Nanobody variants against a tail assembly chaperone

Target, a tail assembly chaperone: MKITVTLSNSEPIEVETTNPDRVRWDMTAAKHNWPKFTDAPFLGLTFLAWAALRRTGGYDGTWEQFSETDCLDIEADDPEAGEVEPDPTQSGLRLD

Starting nanobody and first reference, numbered sequentially along the chain: EVQLVESGGGVVQPGGSLRLSCAASGFTFIGFGLSWVRQAPGKGPEWVSSIFSSRGNTLYADSVKGRFTISRDNSKNTLYLQMNSLRPEDTALYYCARDDGLFSEPDLDYSSQGTLVTVSS

Predicted starting complex, target first:
């Protein structure tokens, strides 16, 4: 998943999230009793961007500094936008 | 499995220097903060220093500022602590720990067993 990050004093940065970033989110959220990704998508997306930027060397601040101050905007440029992928569970909360 | 293994401890005279190393494995090293903690005989753990990236973004306890330098080499998955101007009060078991890097306060999860540093005349 690609995320475009708008920082307070630079051009937007594009970063690709990886499965290790997603696992780090799950472990961190559990440790700190944060909401699940589906319940707090901006928290989750902002964390994935931070974790990926930390991993790639694109940002070297704490999560607190990033999430509260430096990150002005987050936009996920996800291949999911190509919506042709077979997602048979688009029924939302109704079933299964 | 997350593993942290430290080395470089020993005996040194006051005013001397030592360099500690901590080799990490079992996780994506570059993506985490890392910390040094020490425990003097008969005392509780004392946080010493944290580093969140190789470009800086470091924190030090007031007791070691200006004397100790934390650094990391992400290509070797290794954390370092350069200790200069050592004092008898620096005598402790030193261990490294992984820091999640979320806040300015240390938040540690996995730690090493420790290496003894003794500063005595």
């Amino acid at each position: 998943m690609k995320i475009t990050v708008t920082l307070s004093n630079s051009e937007p940065i594009e970063v690709e999230t990886t499965n290790p970033d997603r696992v780090r989110w799950d472990m961190t959220a559990a440790k700190h009793n944060w909401p699940k990704f589906t319940d707090a998508p901006f928290l989750g997306l902002t964390f994935l961007a931070w974790a990926a930027l930390r991993r790639t060397g694109g940002y070297d601040g704490t999560w607190e500094q990033f999430s509260e101050t430096d990150c002005l905007d987050i936009e996920a440029d996800d291949p999911e936008a190509g919506e042709v992928e077979p997602d048979p569970t688009q029924s939302g909360l109704r079933l299964d | 499995e997350v593993q942290l293994v430290e080395s470089g401890g020993g005996v040194v005279q006051p005013g001397g220097s030592l360099r500690l190393s901590c080799a990490a494995s079992g996780f994506t090293f570059i993506g985490f903060g890392l910390s040094w903690v020490r425990q003097a005989p008969g005392k509780g753990p004392e946080w010493v220093s944290s580093i969140f990236s190789s470009r800086g973004n470091t924190l030090y306890a007031d007791s070691v500022k200006g004397r100790f330098t934390i650094s990391r080499d992400n290509s070797k998955n290794t954390l370092y602590l350069q200790m200069n101007s050592l004092r008898p009060e620096d005598t402790a078991l030193y261990y490294c720990a992984r820091d999640d890097g979320l806040f300015s306060e240390p938040d540690l999860d996995y730690s090493s067993q420790g290496t003894l540093v003794t500063v005595s005349s």

Every structure and outcome here is a computed prediction about the interface, not a laboratory measurement.

Variant 1. R55→G, in the binder's CDR2, is expected to hurt binding. The arginine only grazes target D60, yet with glycine the binder cannot be placed reliably. So slight a contact explains little, though added loop flexibility may contribute. The starting design remains the reference.

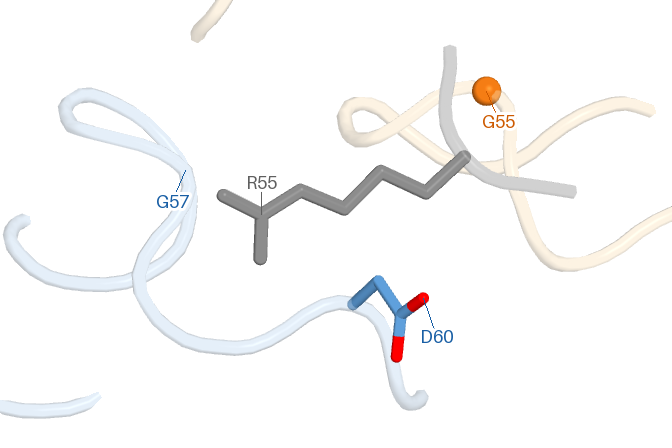
R55→G overlaid on the reference pose near target G57 and D60, with the old side chain gray, the new residue orange and target residues blue. Throughout, dashed lines are the polar contacts of just the one model drawn; the text goes by what most predictions agree on, which may be fewer bonds.

Variant 2. L102→I, in CDR3, is predicted to improve binding and becomes the reference. Both side chains sit in a largely aromatic pocket formed by target T28, H32, W34, W50 and W63. Isoleucine keeps the backbone hydrogen bond to target E64 but loses that to W63, while target H32 trades a hydrogen bond with binder D107 for contact with binder F103. Branching closer to the backbone may suit the pocket's shape.

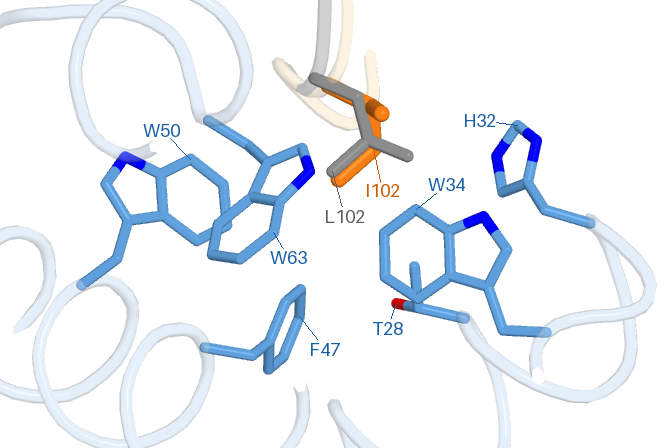
L102→I among target T28, H32, W34, F47, W50 and W63.

Variant 3. The CDR2 pair F52→S/S53→G is expected to help, and both edits carry forward. F52 lies against target R54 and D60 through T62, whereas serine hydrogen-bonds to D60. The binder backbone at G53, S54 and R55 now bonds to D60 too. Smaller residues plausibly let the loop settle around this aspartate, outweighing the lost packing, although neither edit is tested alone.

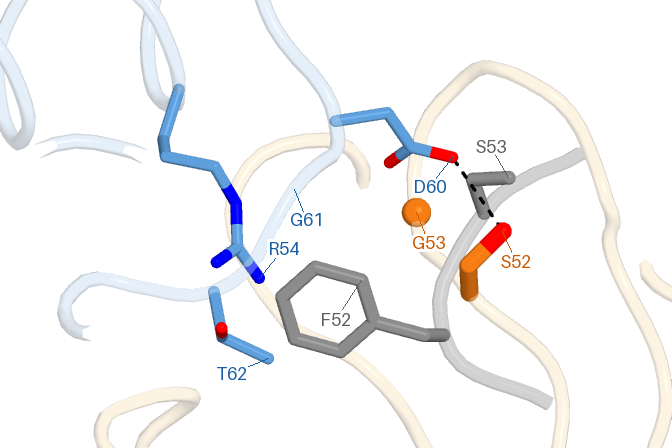
F52→S/S53→G beside target R54, D60, G61 and T62.

Variant 4. T28→W, in CDR1, is predicted to impair binding and is dropped. Tryptophan retains threonine's contact with target R55 and also reaches target P20. The contacts do not explain the setback, but they show that touching more surface need not pay.

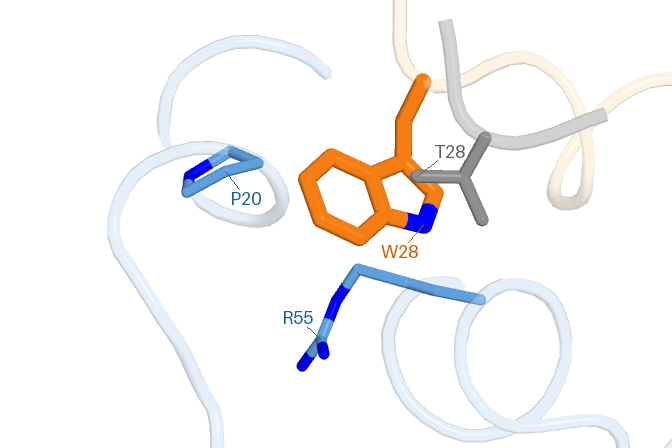
T28→W with target P20 and R55.

Variant 5. T28→W/S54→Y is expected to hurt greatly, so the reference stands. In the reference, binder S54 rests against target G57 and hydrogen-bonds to D60; the variant has no dependable pose. Tyrosine may crowd this compact turn, but its effect is mixed with that of the already unfavorable tryptophan.

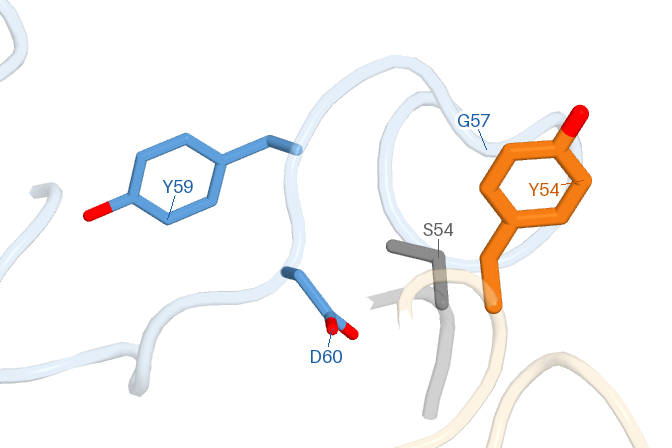
S54→Y near target G57, Y59 and D60.

Variant 6. G101→S, in CDR3, leaves predicted binding about the same and is not adopted. Serine preserves the backbone bond to target W63, touches W50 and hydrogen-bonds to R54, while binder F103 regains contact with target H32. A small polar side chain apparently fits, though the cost of removing water from it may cancel the gain.

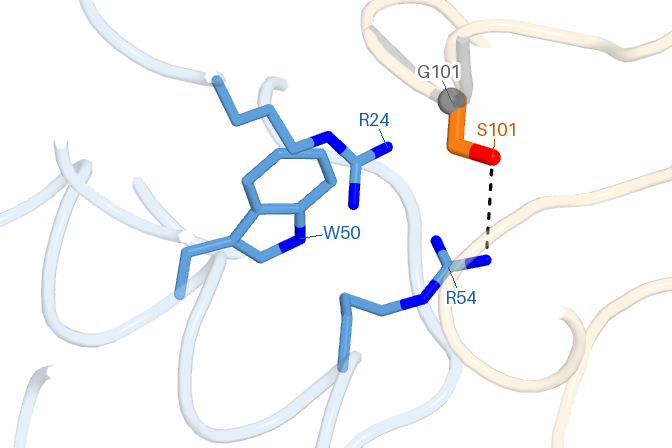
G101→S with target R24, W50 and R54.

Variant 7. I30→L, in CDR1, is expected to help and joins the reference. Either residue only brushes target R54, R55 and G57, with leucine also skimming T56. Binder S54 loses a hydrogen bond to target D60. These changes offer no clear reason for the improvement.

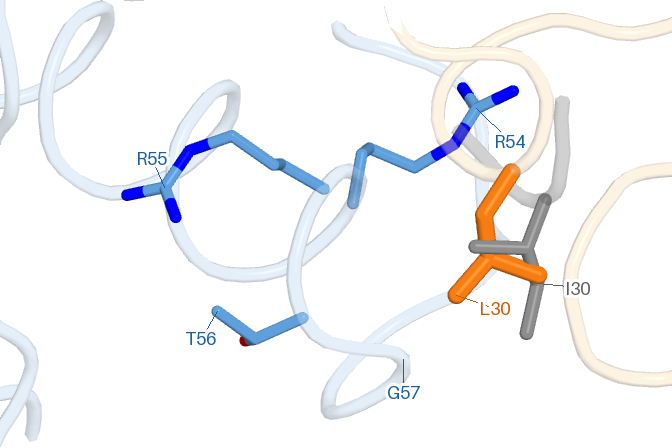
I30→L alongside target R54, R55, T56 and G57.

Variant 8. F32→Y/S104→N, spanning CDR1 and CDR3, is predicted to impair binding severely and is set aside. Tyrosine keeps the ring's packing against target R24 and adds a hydrogen bond to it. Asparagine settles on target T62, where serine has only glancing contact with T62 and E64. Both changes look harmless, and the contacts cannot assign the loss to either.

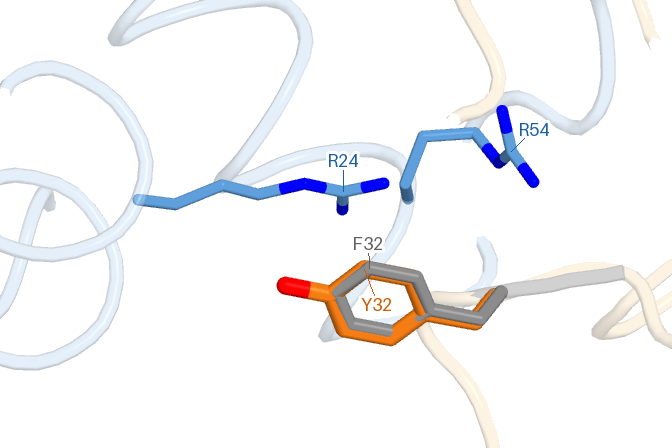
F32→Y near target R24 and R54.

Variant 9. With N57→R, in CDR2, expected binding is essentially unchanged, and the reference stays. Neither side chain engages the target consistently, which may explain why added length and charge are tolerated. Binder I102 recovers its backbone bond to target W63 without evident benefit.

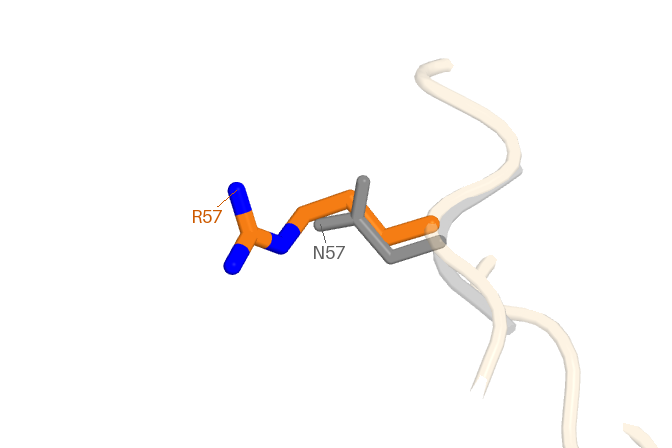
N57→R, with no target residue near enough to draw.

Variant 10. S52→D/D100→S/G101→E is expected to hurt badly, and none of it is kept. E101 gains a salt bridge to target R54, but S100 gives up the aspartate's salt bridge to target K31. In CDR2, position 52 and the backbones of G53 and S54 lose their bonds to target D60. Repulsion between the new D52 and target D60 is plausible, though the edits are not separated.

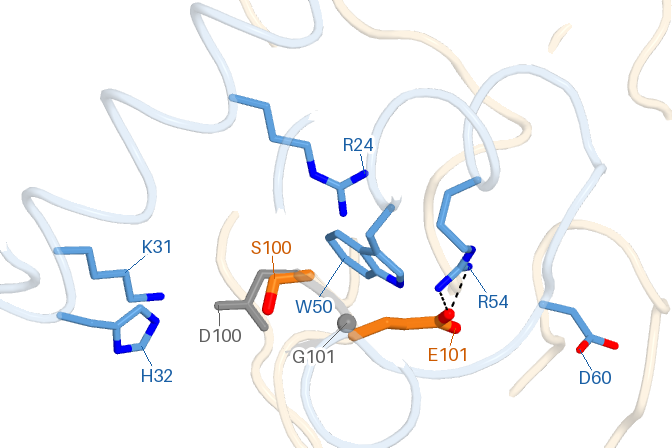
D100→S/G101→E with target R24, K31, H32, W50, R54 and D60.

Variant 11. The reversion I102→L is predicted to impair binding, so isoleucine stays. Leucine occupies the same pocket and restores the backbone bond to target W63, while binder G31 loses its bond to target R54. This agrees with variant 2 and suggests that side-chain shape matters more here than the W63 bond.

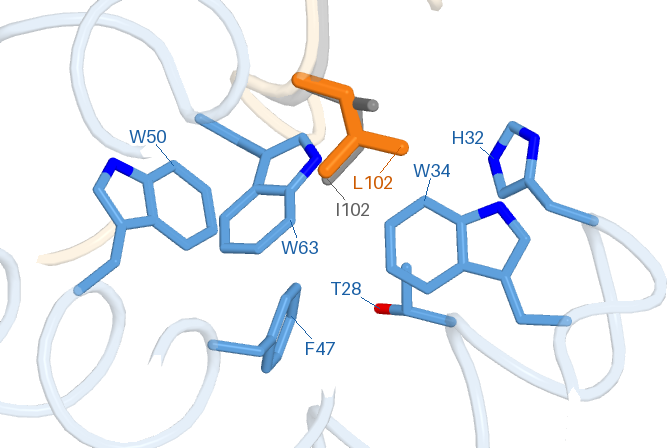
I102→L among target T28, H32, W34, F47, W50 and W63.

Variant 12. G31→A, in CDR1, is expected to hurt and is discarded. The backbone still hydrogen-bonds to target R24 and R54, and the new methyl group presses against target R54 and R55. With those bonds intact, the inference is that this close approach has little room for a side chain, or needs a backbone shape that comes most easily to glycine.

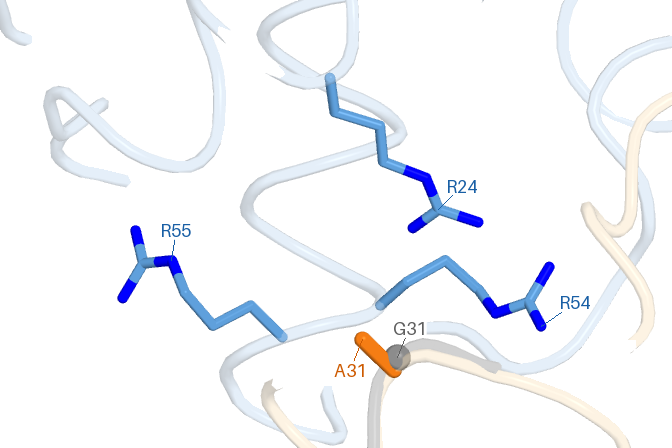
G31→A beside target R24, R54 and R55.

Variant 13. For G53→T/I102→D, the prediction is sharply impaired binding, and the reference holds. In the reference, G53 bonds to target D60 and I102 fills the aromatic pocket; the variant yields no trustworthy placement. Burying a carboxylate among tryptophans is probably costly, and threonine could distort the CDR2 turn, but their shares are unknown.

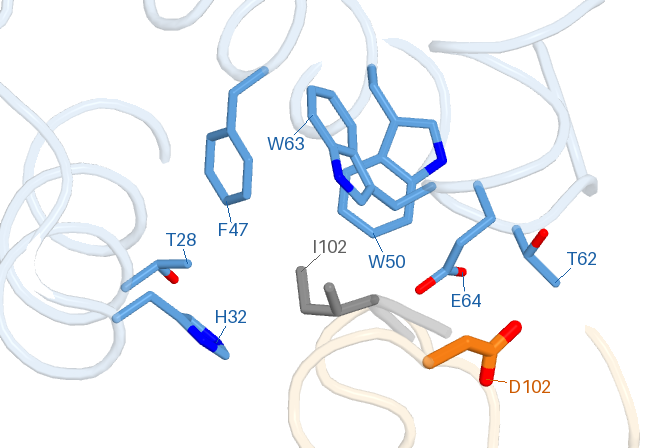
I102→D with target T28, H32, F47, W50, T62, W63 and E64.

Variant 14. G31→D is predicted to impair binding heavily, so glycine is retained. Glycine's backbone reaches target R24 and R54, whereas the aspartate variant's pose is too uncertain to read. The nearby arginines might seem to invite an acid, but together with the alanine result this suggests that space or backbone geometry outweighs charge.

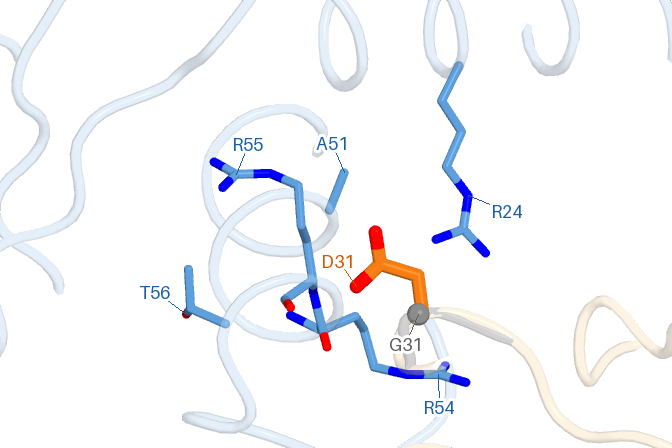
G31→D overlaid on the reference pose near target R24, A51, R54, R55 and T56.

Variant 15. R55→N in the binder is expected to hurt and is not carried forward. Asparagine, like arginine, lies against target D60 and bonds to it through the backbone, so the contacts do not distinguish them. Since glycine also fares worse, arginine's positive charge near this aspartate may be useful even without a salt bridge.

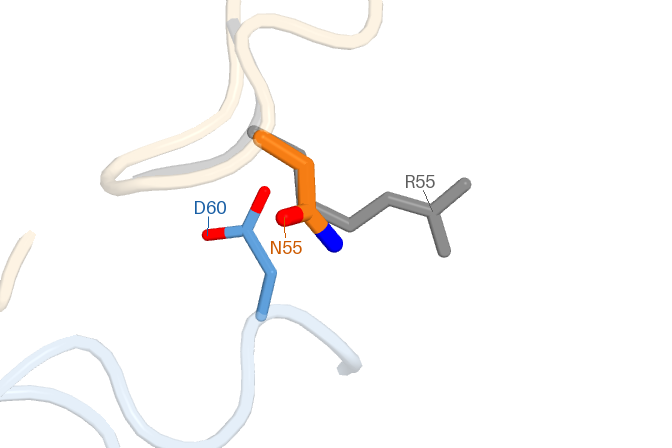
R55→N next to target D60.

Variant 16. D109→Y, late in CDR3, is expected to hurt substantially, leaving the reference in place. The aspartate makes only faint contact with target K31, yet the tyrosine variant has no reliable pose. Lost charge attraction or a changed loop conformation could be responsible; direct contact alone does not account for it.

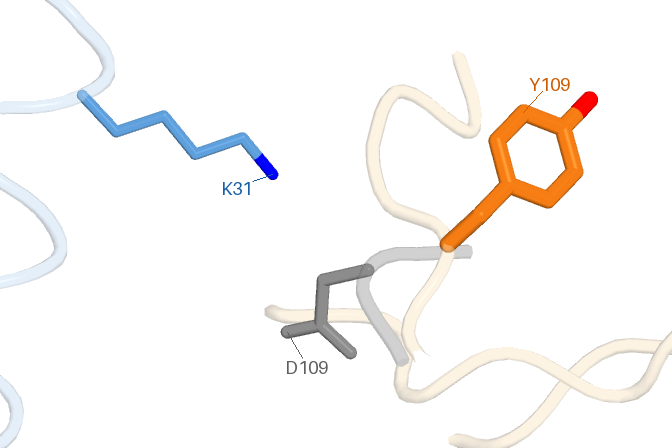
D109→Y near target K31.

Variant 17. S52→N is predicted to impair binding, and serine stays. Asparagine replaces serine's bond to target D60 with bonds to target R54 and the D60 backbone. Around it, binder G31 loses its bond to target R54, G53 its bond to target D60, and S54 its contact with target G57. The larger side chain seems to make its own bonds at its neighbors' expense.

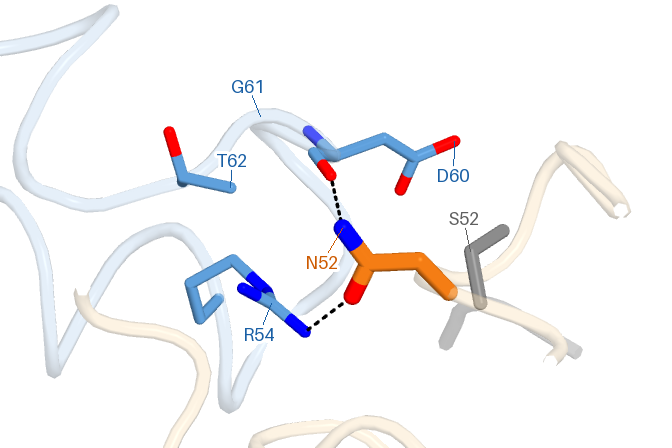
S52→N with target R54, D60, G61 and T62.

Variant 18. T28→P/R55→N/D107→S, touching every CDR, is expected to hurt severely and is dropped. Binder position 28 shifts from target R55 to P20, V23 and R24, and S107 lacks the aspartate's salt bridge to target K31. Binder N55 bonds to target D60, but the CDR2 backbone bonds to that residue disappear. The binder appears to shift as a whole, and only R55→N has been shown unfavorable alone.

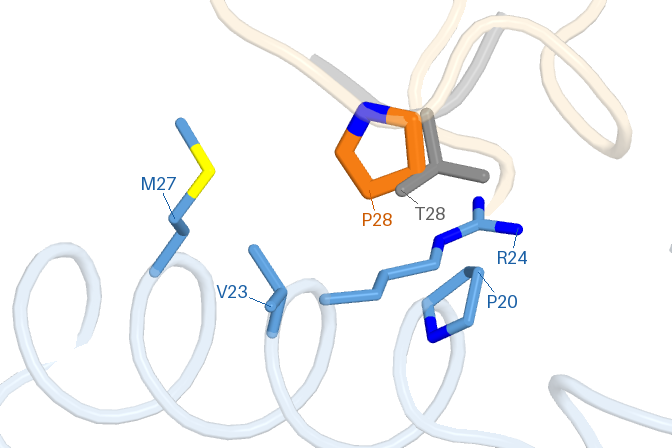
T28→P near target P20, V23, R24 and M27, with the reference binder overlaid on the variant's pose.

Variant 19. F32→Y/G33→W/G101→S is predicted to improve binding and becomes the reference. Y32 adds a hydrogen bond to target R24, and S101 adds one to target R54. Where G33 scarcely reaches target R54, tryptophan lies across target G61 and T62 and bonds to the D60 backbone. Binder I102 regains its backbone bond to target W63 but loses contact with H32. W33 is a tempting explanation, since G101→S alone is neutral and F32→Y appears in an unfavorable pair, but no variant isolates it.

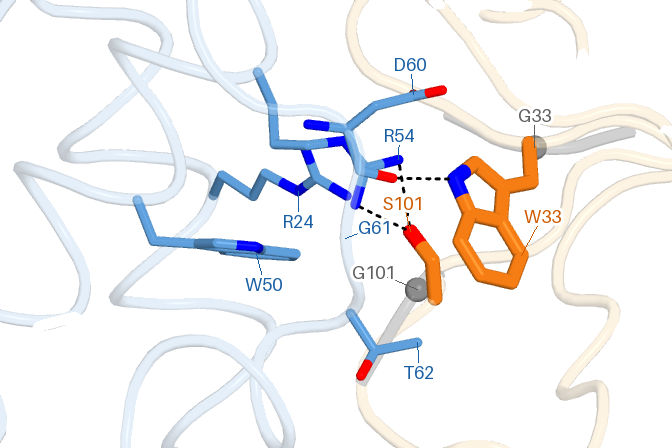
G33→W/G101→S with target R24, W50, R54, D60, G61 and T62.

Variant 19 is the best design overall, carrying I30→L/F32→Y/G33→W/F52→S/S53→G/G101→S/L102→I. It is predicted to bind far better than the starting nanobody, and its interface is modelled with confidence.

Final sequence: EVQLVESGGGVVQPGGSLRLSCAASGFTFLGYWLSWVRQAPGKGPEWVSSISGSRGNTLYADSVKGRFTISRDNSKNTLYLQMNSLRPEDTALYYCARDDSIFSEPDLDYSSQGTLVTVSS

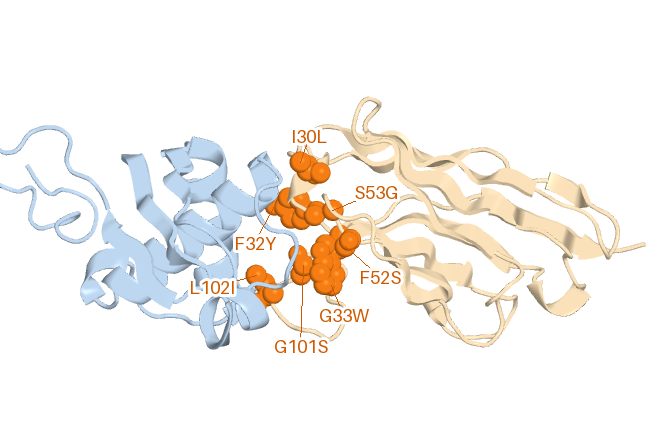
The whole final complex, with the target pale blue, the binder pale orange and side chains that differ from the start as orange spheres.

Against this target, the predictions favor a hydrophobic anchor at binder position 102, with isoleucine preferred over leucine in the pocket of target T28, W34, F47, W50 and W63. Around it, the backbone of binder residues 101 and 102 pairs with target W63 and E64, and binder F103 covers target H32 and E64. Position 101 accepts glycine or serine. Binder D100 and D107 form salt bridges with target K31, and D109 lies nearby. Every variant removing one of these acids fares far worse, although only D109 is changed alone.

In CDR2, the predictions favor small residues, S52, G53 and S54, followed by R55, so that the loop can hydrogen-bond around target D60. In CDR1 they favor threonine at 28, leucine at 30 and glycine at 31, whose backbone meets target R24 and R54. Binder Y32 and W33, aromatics that can also hydrogen-bond, are supported as a set with S101.

The predictions argue against a side chain at binder position 31, tryptophan at 28 and asparagine at 52 or 55. Less directly, combined edits warn against bulk at 53 or 54 and acids at 52 or 102. An added contact is a poor guide by itself, particularly when it comes at the cost of the neighboring backbone's hydrogen bonds to target D60.